# Designing a minibinder for a Sphingomonas STAS/SEC14 domain protein

The target was a STAS/SEC14 domain-containing protein from an unclassified Sphingomonas.

Target sequence: MTANAHFSITIDPALHLMSIRMGGFFSEADVAGFDALLRDKVKTLTCGPNEHVTLVDVSDMKIQLQDIVQMFAKIVSTPRHRSRRLAFVTGSSLARMQTRRLTDRPDVEFFTDPDAAKAWLFD

Starting binder sequence: NDIKELEKFLDKLPDEDWDKFMDLYAKYEQAKAEGGVSSLSPEELKKYQKIYEELRKKYPKLEDFKIFRAIYEFFIKQ

Modelled complex:
């Protein structure tokens, strides 16, 4: 696992699926870069804002400073990005706790197994 | 185990104190990755020493956890 921030966002248009992988320690600039990529990828969705599903693999994320967490929380709460279901795949127990505090919406679930996350998203 | 008991304890903290612990832990992990405590300015080191002492005084049971003792060794015992 690398300590440097890394992220990717891919769209599967046939499945209406957005797949996000994130890892490392994020700076403010890294979050801004992630947000910019997210905005660009959302434009390629061919469905309405609440019609896609999103898988976010954060298993390689380190514990972030709270200022950074607040920036991510704003991104997660953006209505235009809202998916029908949002699944987080989490790593360490502390990272899981930090991730759970990003949102309290009922269409969000947390997993340690990526296969279980995918099954839930398409159930 | 020690991590699961720490999770239970942290989950009961007020949000402000939970945030302080997570900042303390995040900085500890980042500074370790960047070459140790010497990667911190004197001002940064003083800031995190103060956060550590505040949490220790308010929540003495944190000293039962290996992670919290490792943070002590990193920021305080220098």

Every structure and binding outcome described here was computed, and none was measured.

## The binder's second helix and the loop around target Ile63

The first design combined D11E and A26P, and the complex was predicted to form far less readily than with the starting binder. In the binder's first helix, Asp11 had only grazed target Met97 and Arg101, whereas Glu11 reached Met97 and formed a salt bridge with target Arg96, a partner that binder Glu7 lost. In the second helix, Pro26 touched the same target loop residues as alanine had: Ile63, Gln64 and Leu65. Proline lacks the backbone NH that helps hold a helix together, making it the likelier culprit, but the two effects could not be separated. Both replacements were dropped.

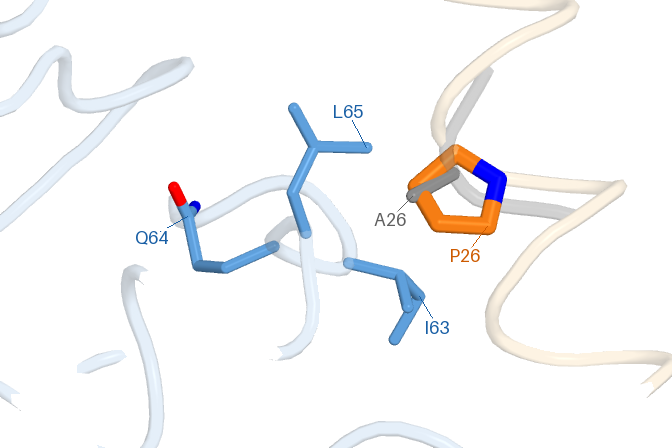
A26P beside target Ile63, Gln64 and Leu65, with the old side chain in gray, the new one in orange and target residues in blue. Dashes in these pictures mark polar contacts in a single prediction; only those that persist from model to model count as bonds in the text.

With Y25V, the modelled result was an improvement in binding. Valine kept the tyrosine's contacts with target Ile63 and Leu94, and binder Leu10 gained one with target Met97. A compact hydrocarbon side chain may have suited these greasy partners better than a bulky ring, letting the binder settle closer. This design became the parent, the one on which the next replacements were made.

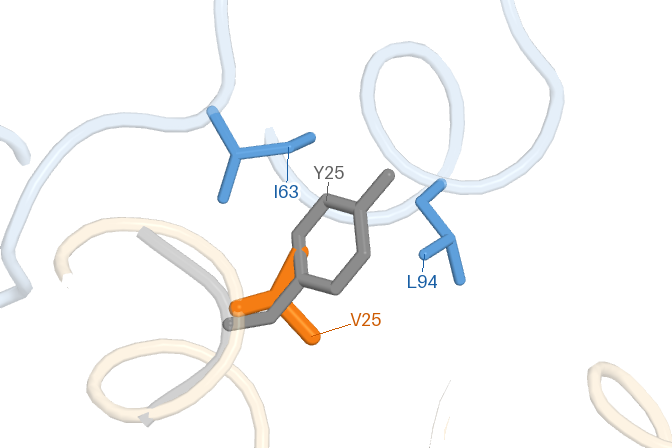
Y25V with target Ile63 and Leu94.

The variant carrying L6P and A26T was predicted to engage the target much less strongly than the parent did. Binder Leu6 had just brushed target Leu94, and Pro6 made no consistent contact. Thr26 kept the alanine's neighbours, reached target Phe25 and hydrogen-bonded to the backbone of target Ile63 and Gln64. Those extra contacts did not rescue the design. Proline may have disturbed the first helix, threonine may have crowded the loop, or both, and neither was kept.

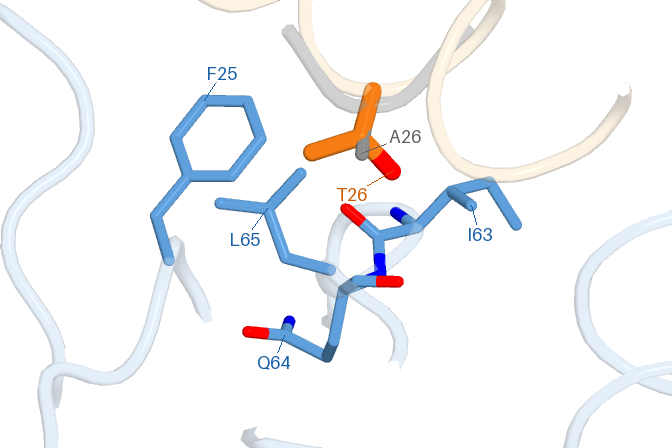
A26T with target Phe25, Ile63, Gln64 and Leu65.

When the binder took on V25L and E29R, the modelled complex formed far less readily. Leu25, though larger than valine, barely reached target Ile63 and Leu94, and binder Leu10 lost its contact with target Met97. Arg29 lay against target Phe25 as the glutamate had, but with the opposite charge. The looser fit suggested that shape mattered at position 25, although the charge reversal could also have been responsible. The parent stayed in place.

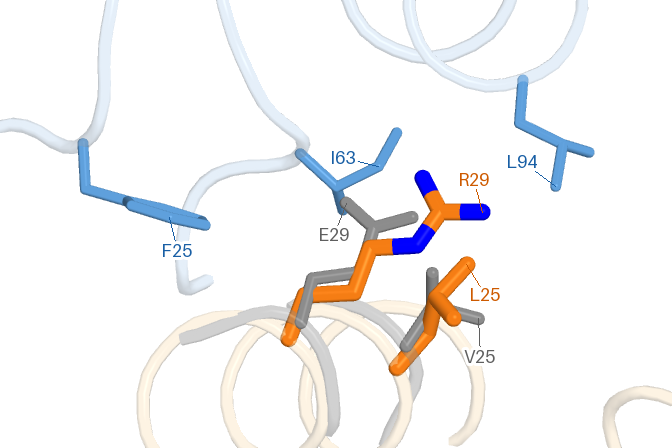
V25L and E29R with target Phe25, Ile63 and Leu94.

## Target Ser93 and Leu94

Introducing I3F brought essentially no change in predicted binding. Near the start of the binder's first helix, Ile3 had rested against target Ser93, and the phenylalanine ring touched Leu94 as well. The added hydrophobic contact apparently contributed little, and the parent kept its isoleucine.

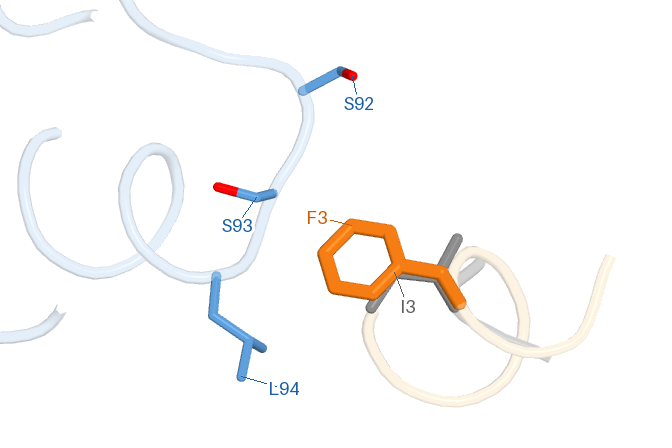
I3F with target Ser92, Ser93 and Leu94.

## The target surface from Phe25 to Arg101

The A26L variant was computed to engage the target far more weakly than the parent. Binder Ala26 had nestled against target Ile63, Gln64 and Leu65, but with leucine the modelled arrangement was too uncertain to assign contacts. Because this replacement came alone, it tied the loss to position 26, plausibly through a lack of room. It was discarded.

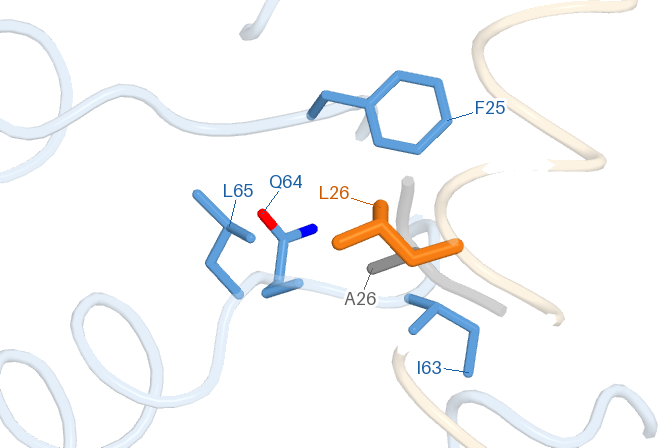
A26L with target Phe25, Ile63, Gln64 and Leu65.

With W18Q and Q30W together, the complex was expected to form less readily. Binder Trp18 had spread across Met97, Gln98 and Arg101 on a target helix, while Gln18 offered only a hydrogen bond to Arg101. Farther along the binder's second helix, Trp30 touched target Phe25 as the glutamine had. The salt bridge to Arg101 passed from binder Asp15 to Asp19, and binder Asp23 and Val25 lost touch with target Leu65 and Leu94, respectively. Giving up the broad ring at position 18 may have been costly, but so may adding one at position 30. Neither replacement went forward.

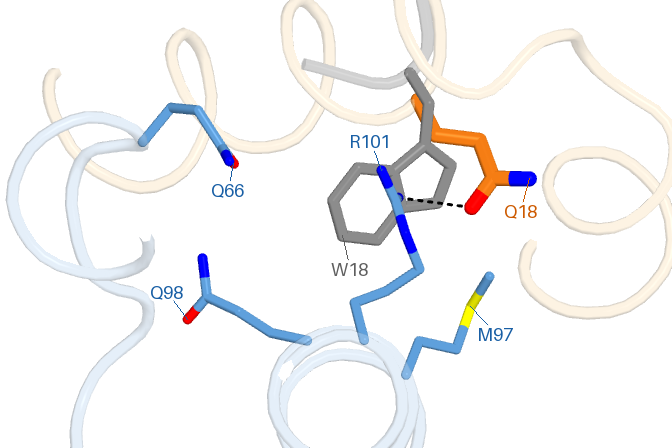
W18Q with target Gln66, Met97, Gln98 and Arg101.

The predicted result of A26F was a large loss of binding. Phenylalanine kept the alanine's contacts with target Ile63, Gln64 and Leu65 and added Phe25, while binder Glu7 stopped resting against target Ser93. Like the leucine design, this suggested a space suited to a methyl group, where anything bigger could shift the binder even while touching more of the target. Ala26 was retained.

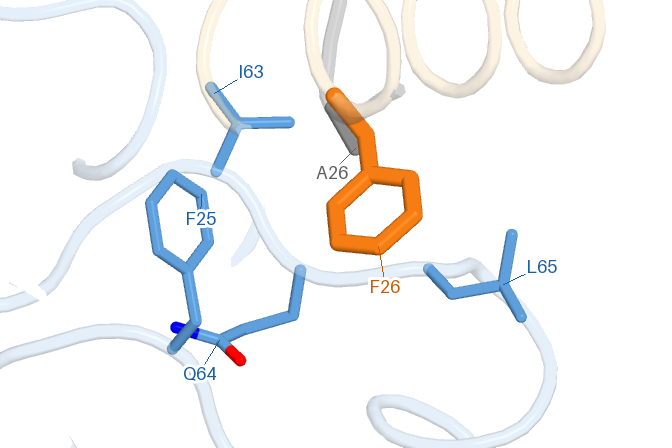
A26F with target Phe25, Ile63, Gln64 and Leu65.

## The target helix bearing Met97 and Arg101

In the model, the D15N variant engaged the target about as strongly as the parent did. Binder Asp15, in the second helix, had formed a salt bridge with target Arg101, and asparagine made a hydrogen bond to the same residue. A neutral polar partner seemed sufficient, but it offered no advantage and was not adopted.

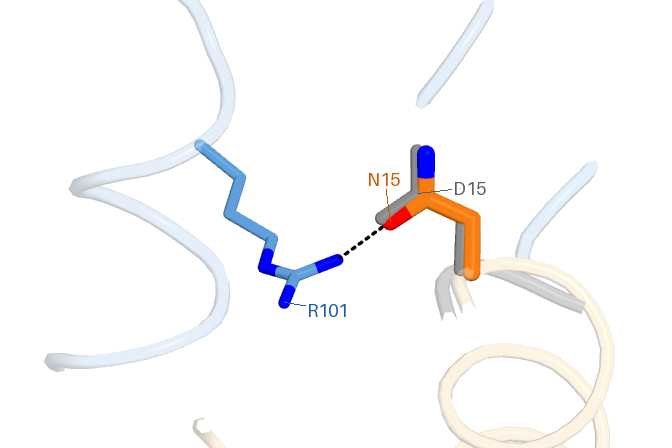
D15N with target Arg101.

When the binder underwent E7F, its complex was predicted to form less readily. Glu7, in the first helix, had hydrogen-bonded to target Ser93, formed a salt bridge with Arg96 and lain against Met97. Phenylalanine touched Ser93, Leu94 and Met97 but could make neither polar bond. Either those lost bonds or the bulk of the ring could have explained the decline, and the glutamate stayed.

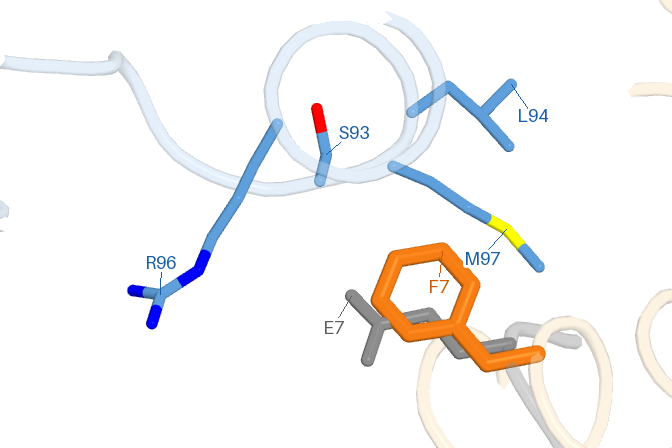
E7F with target Ser93, Leu94, Arg96 and Met97.

## The binder's third helix

K57R left computed binding essentially unchanged. Neither lysine nor arginine at this position in the binder's third helix made lasting contact with the target, so exchanging one positive side chain for another had little to act on. The parent was kept.

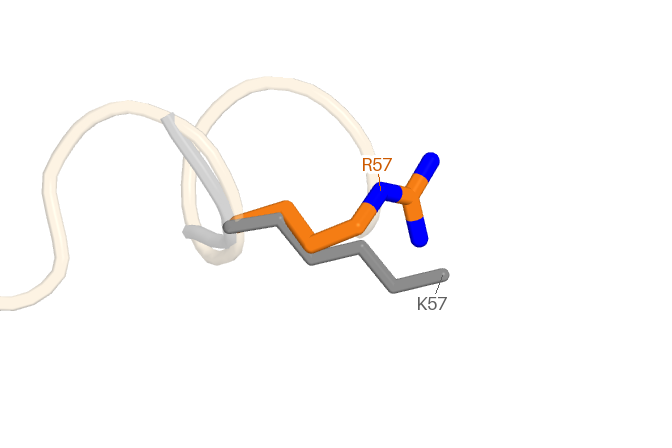
K57R, with no target residue near enough to be drawn.

## Target Gln66

The D19T variant was predicted to hold the target about as well as the parent did. In the binder's second helix, Asp19 had both touched and hydrogen-bonded to target Gln66, and threonine kept only the touch. The hydrogen bond therefore looked dispensable, though nothing was gained and the aspartate remained.

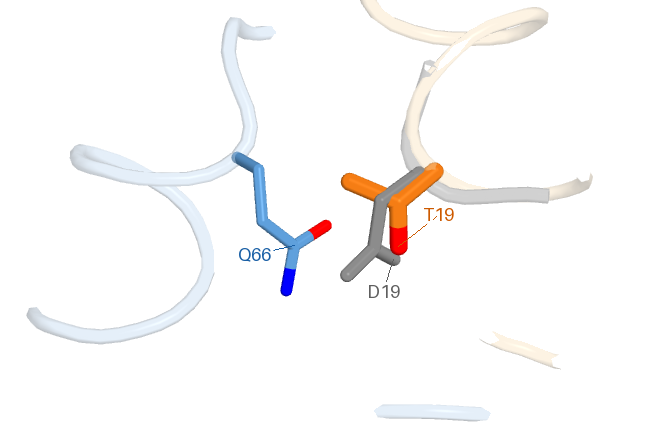
D19T with target Gln66.

## The target's Met97 helix and Phe25 loop

Once the binder carried E7L and Q30P, the modelled complex formed far less readily. Leu7 touched target Ser93 and Leu94 but gave up the glutamate's hydrogen bond to Ser93, salt bridge to Arg96 and contact with Met97. Pro30 still met target Phe25, as glutamine had, but may have distorted the binder's second helix. Either replacement could have contributed, and both were set aside.

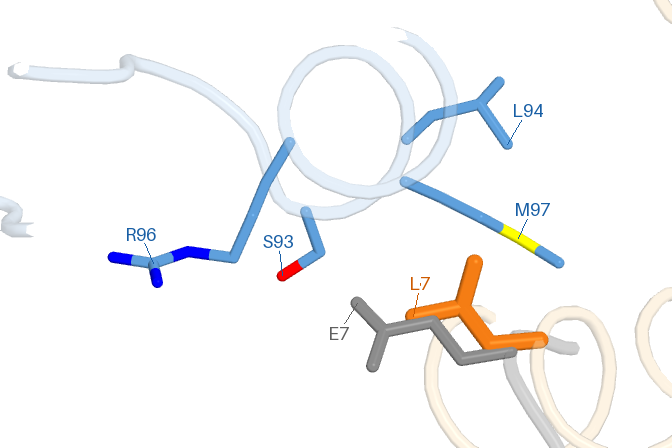
E7L with target Ser93, Leu94, Arg96 and Met97.

Pairing W18Y with Q30M produced a predicted improvement in binding. Tyr18 lay against target Arg101, giving up the tryptophan's contacts with Met97 and Gln98 but preserving an aromatic face beside the positive charge. Met30 kept the glutamine's contact with target Phe25 and extended to Leu65, a natural pair of partners for a flexible hydrophobic chain. Elsewhere, binder Asp11 gained a salt bridge with Arg101, binder Met22 reached target Gln66, and binder Glu7 moved off target Ser93. The gain could not be assigned to either replacement alone, and both joined Y25V in the new parent.

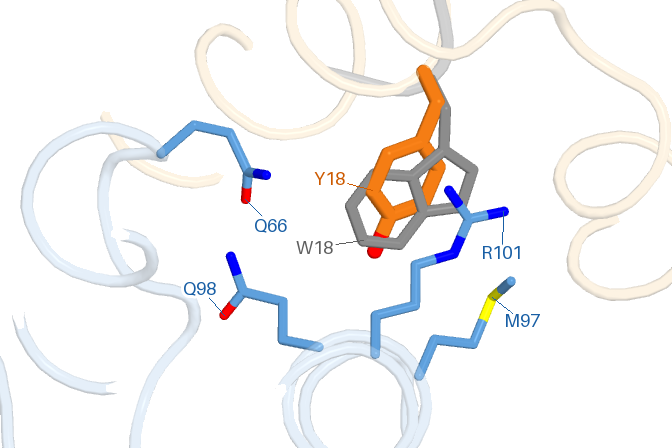
W18Y with target Gln66, Met97, Gln98 and Arg101.

The E7A variant engaged the target about as strongly as this parent, according to the prediction. Binder Glu7 by now had only its contact with target Met97. Alanine merely skimmed Ser93 and Met97, while binder Tyr18 picked up a contact with Met97. In this setting the glutamate appeared to contribute little, but removing it brought no benefit, so it stayed.

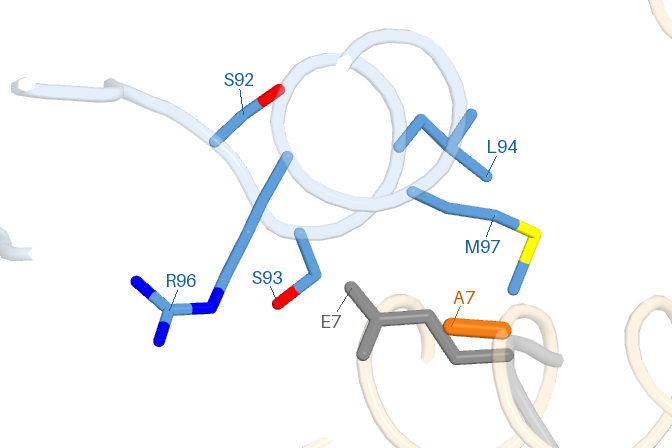
E7A with target Ser92, Ser93, Leu94, Arg96 and Met97.

With E7D, the complex was expected to form about as readily as before. The shorter acid kept the contact with target Met97, added salt bridges with target Arg100 and Arg101, and hydrogen-bonded to Arg101 through the backbone. Binder Asp11 also paired with Arg100. These richer contacts did not explain the flat outcome, though exposed salt bridges often add little because water competes for both partners. The parent was unchanged.

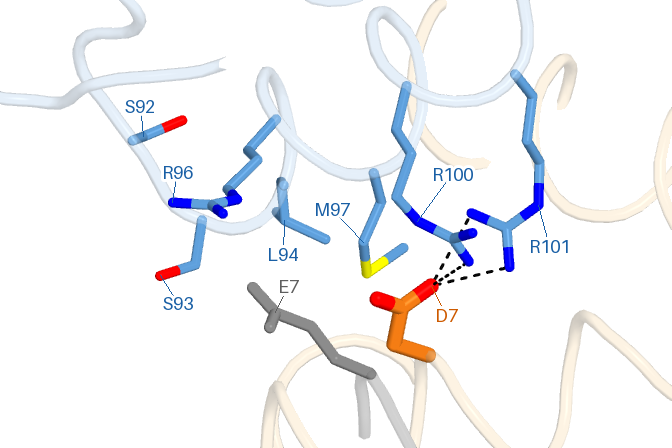
E7D with target Ser92, Ser93, Leu94, Arg96, Met97, Arg100 and Arg101.

## Target Phe25, Leu65 and Gln66

The computed result of M30W was a loss of binding. Binder Met30 had touched both target Phe25 and Leu65, whereas tryptophan touched only Phe25. The rigid ring presumably could not follow the surface as methionine did. This isolated replacement supported a role for Met30, which was retained.

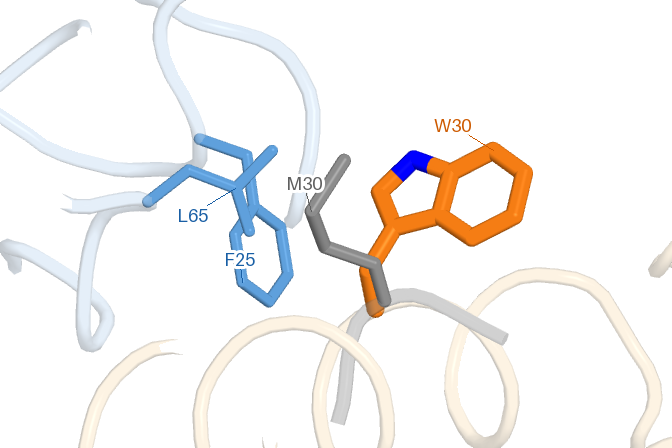
M30W with target Phe25 and Leu65.

The D19N variant was predicted to engage the target about as strongly as the parent did. Asparagine preserved the aspartate's contact and hydrogen bond with target Gln66, although binder Met22 lost touch with that residue. As with threonine, the negative charge seemed unnecessary beside a neutral glutamine. The replacement was not carried forward.

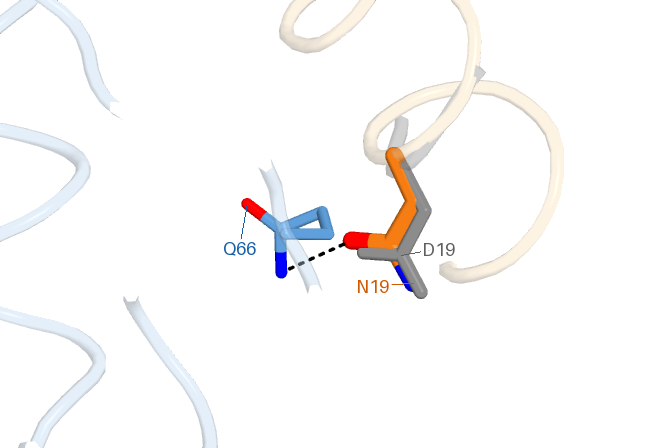
D19N with target Gln66.

## The whole interface

The best design overall carried W18Y, Y25V and Q30M. It was predicted to bind far better than the starting design, and its interface was modelled with confidence.

Final binder sequence: NDIKELEKFLDKLPDEDYDKFMDLVAKYEMAKAEGGVSSLSPEELKKYQKIYEELRKKYPKLEDFKIFRAIYEFFIKQ

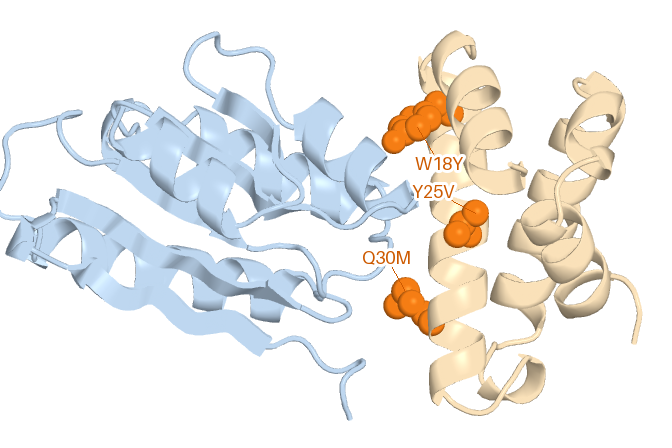
The whole final complex, with the target in pale blue, the binder in pale orange and the side chains that differ from the start as orange spheres.

## What the target wants from a binder

The predictions favored a binder whose second helix fitted closely against the target's Ile63 to Gln66 stretch. Position 26 called for alanine, since every design with a larger residue there fared far worse. Position 25 favored compact, hydrophobic valine against target Ile63 and Leu94, and position 30 favored flexible methionine spanning target Phe25 and Leu65. Binder Met22 and Asp23 also lay along this stretch, and binder Glu29 met target Phe25, but none of these was varied alone.

Around target Arg101, the favored arrangement was an aromatic residue at binder position 18, with Asp11 and Asp15 nearby, although tyrosine's own contribution was never isolated. Binder Glu7 and Leu10 covered target Met97. The polar positions were fairly forgiving in the models: position 15 accepted asparagine, position 19 accepted asparagine or threonine, and position 7 accepted alanine or aspartate in the final parent.

The predictions argued against enlarging position 26, against tryptophan at position 30 and against phenylalanine at position 7. They also counselled caution with proline in the contacting helices, although it always arrived with another replacement. Overall, they favored side chains that fitted the available space, and extra contacts alone were no guarantee of better predicted binding.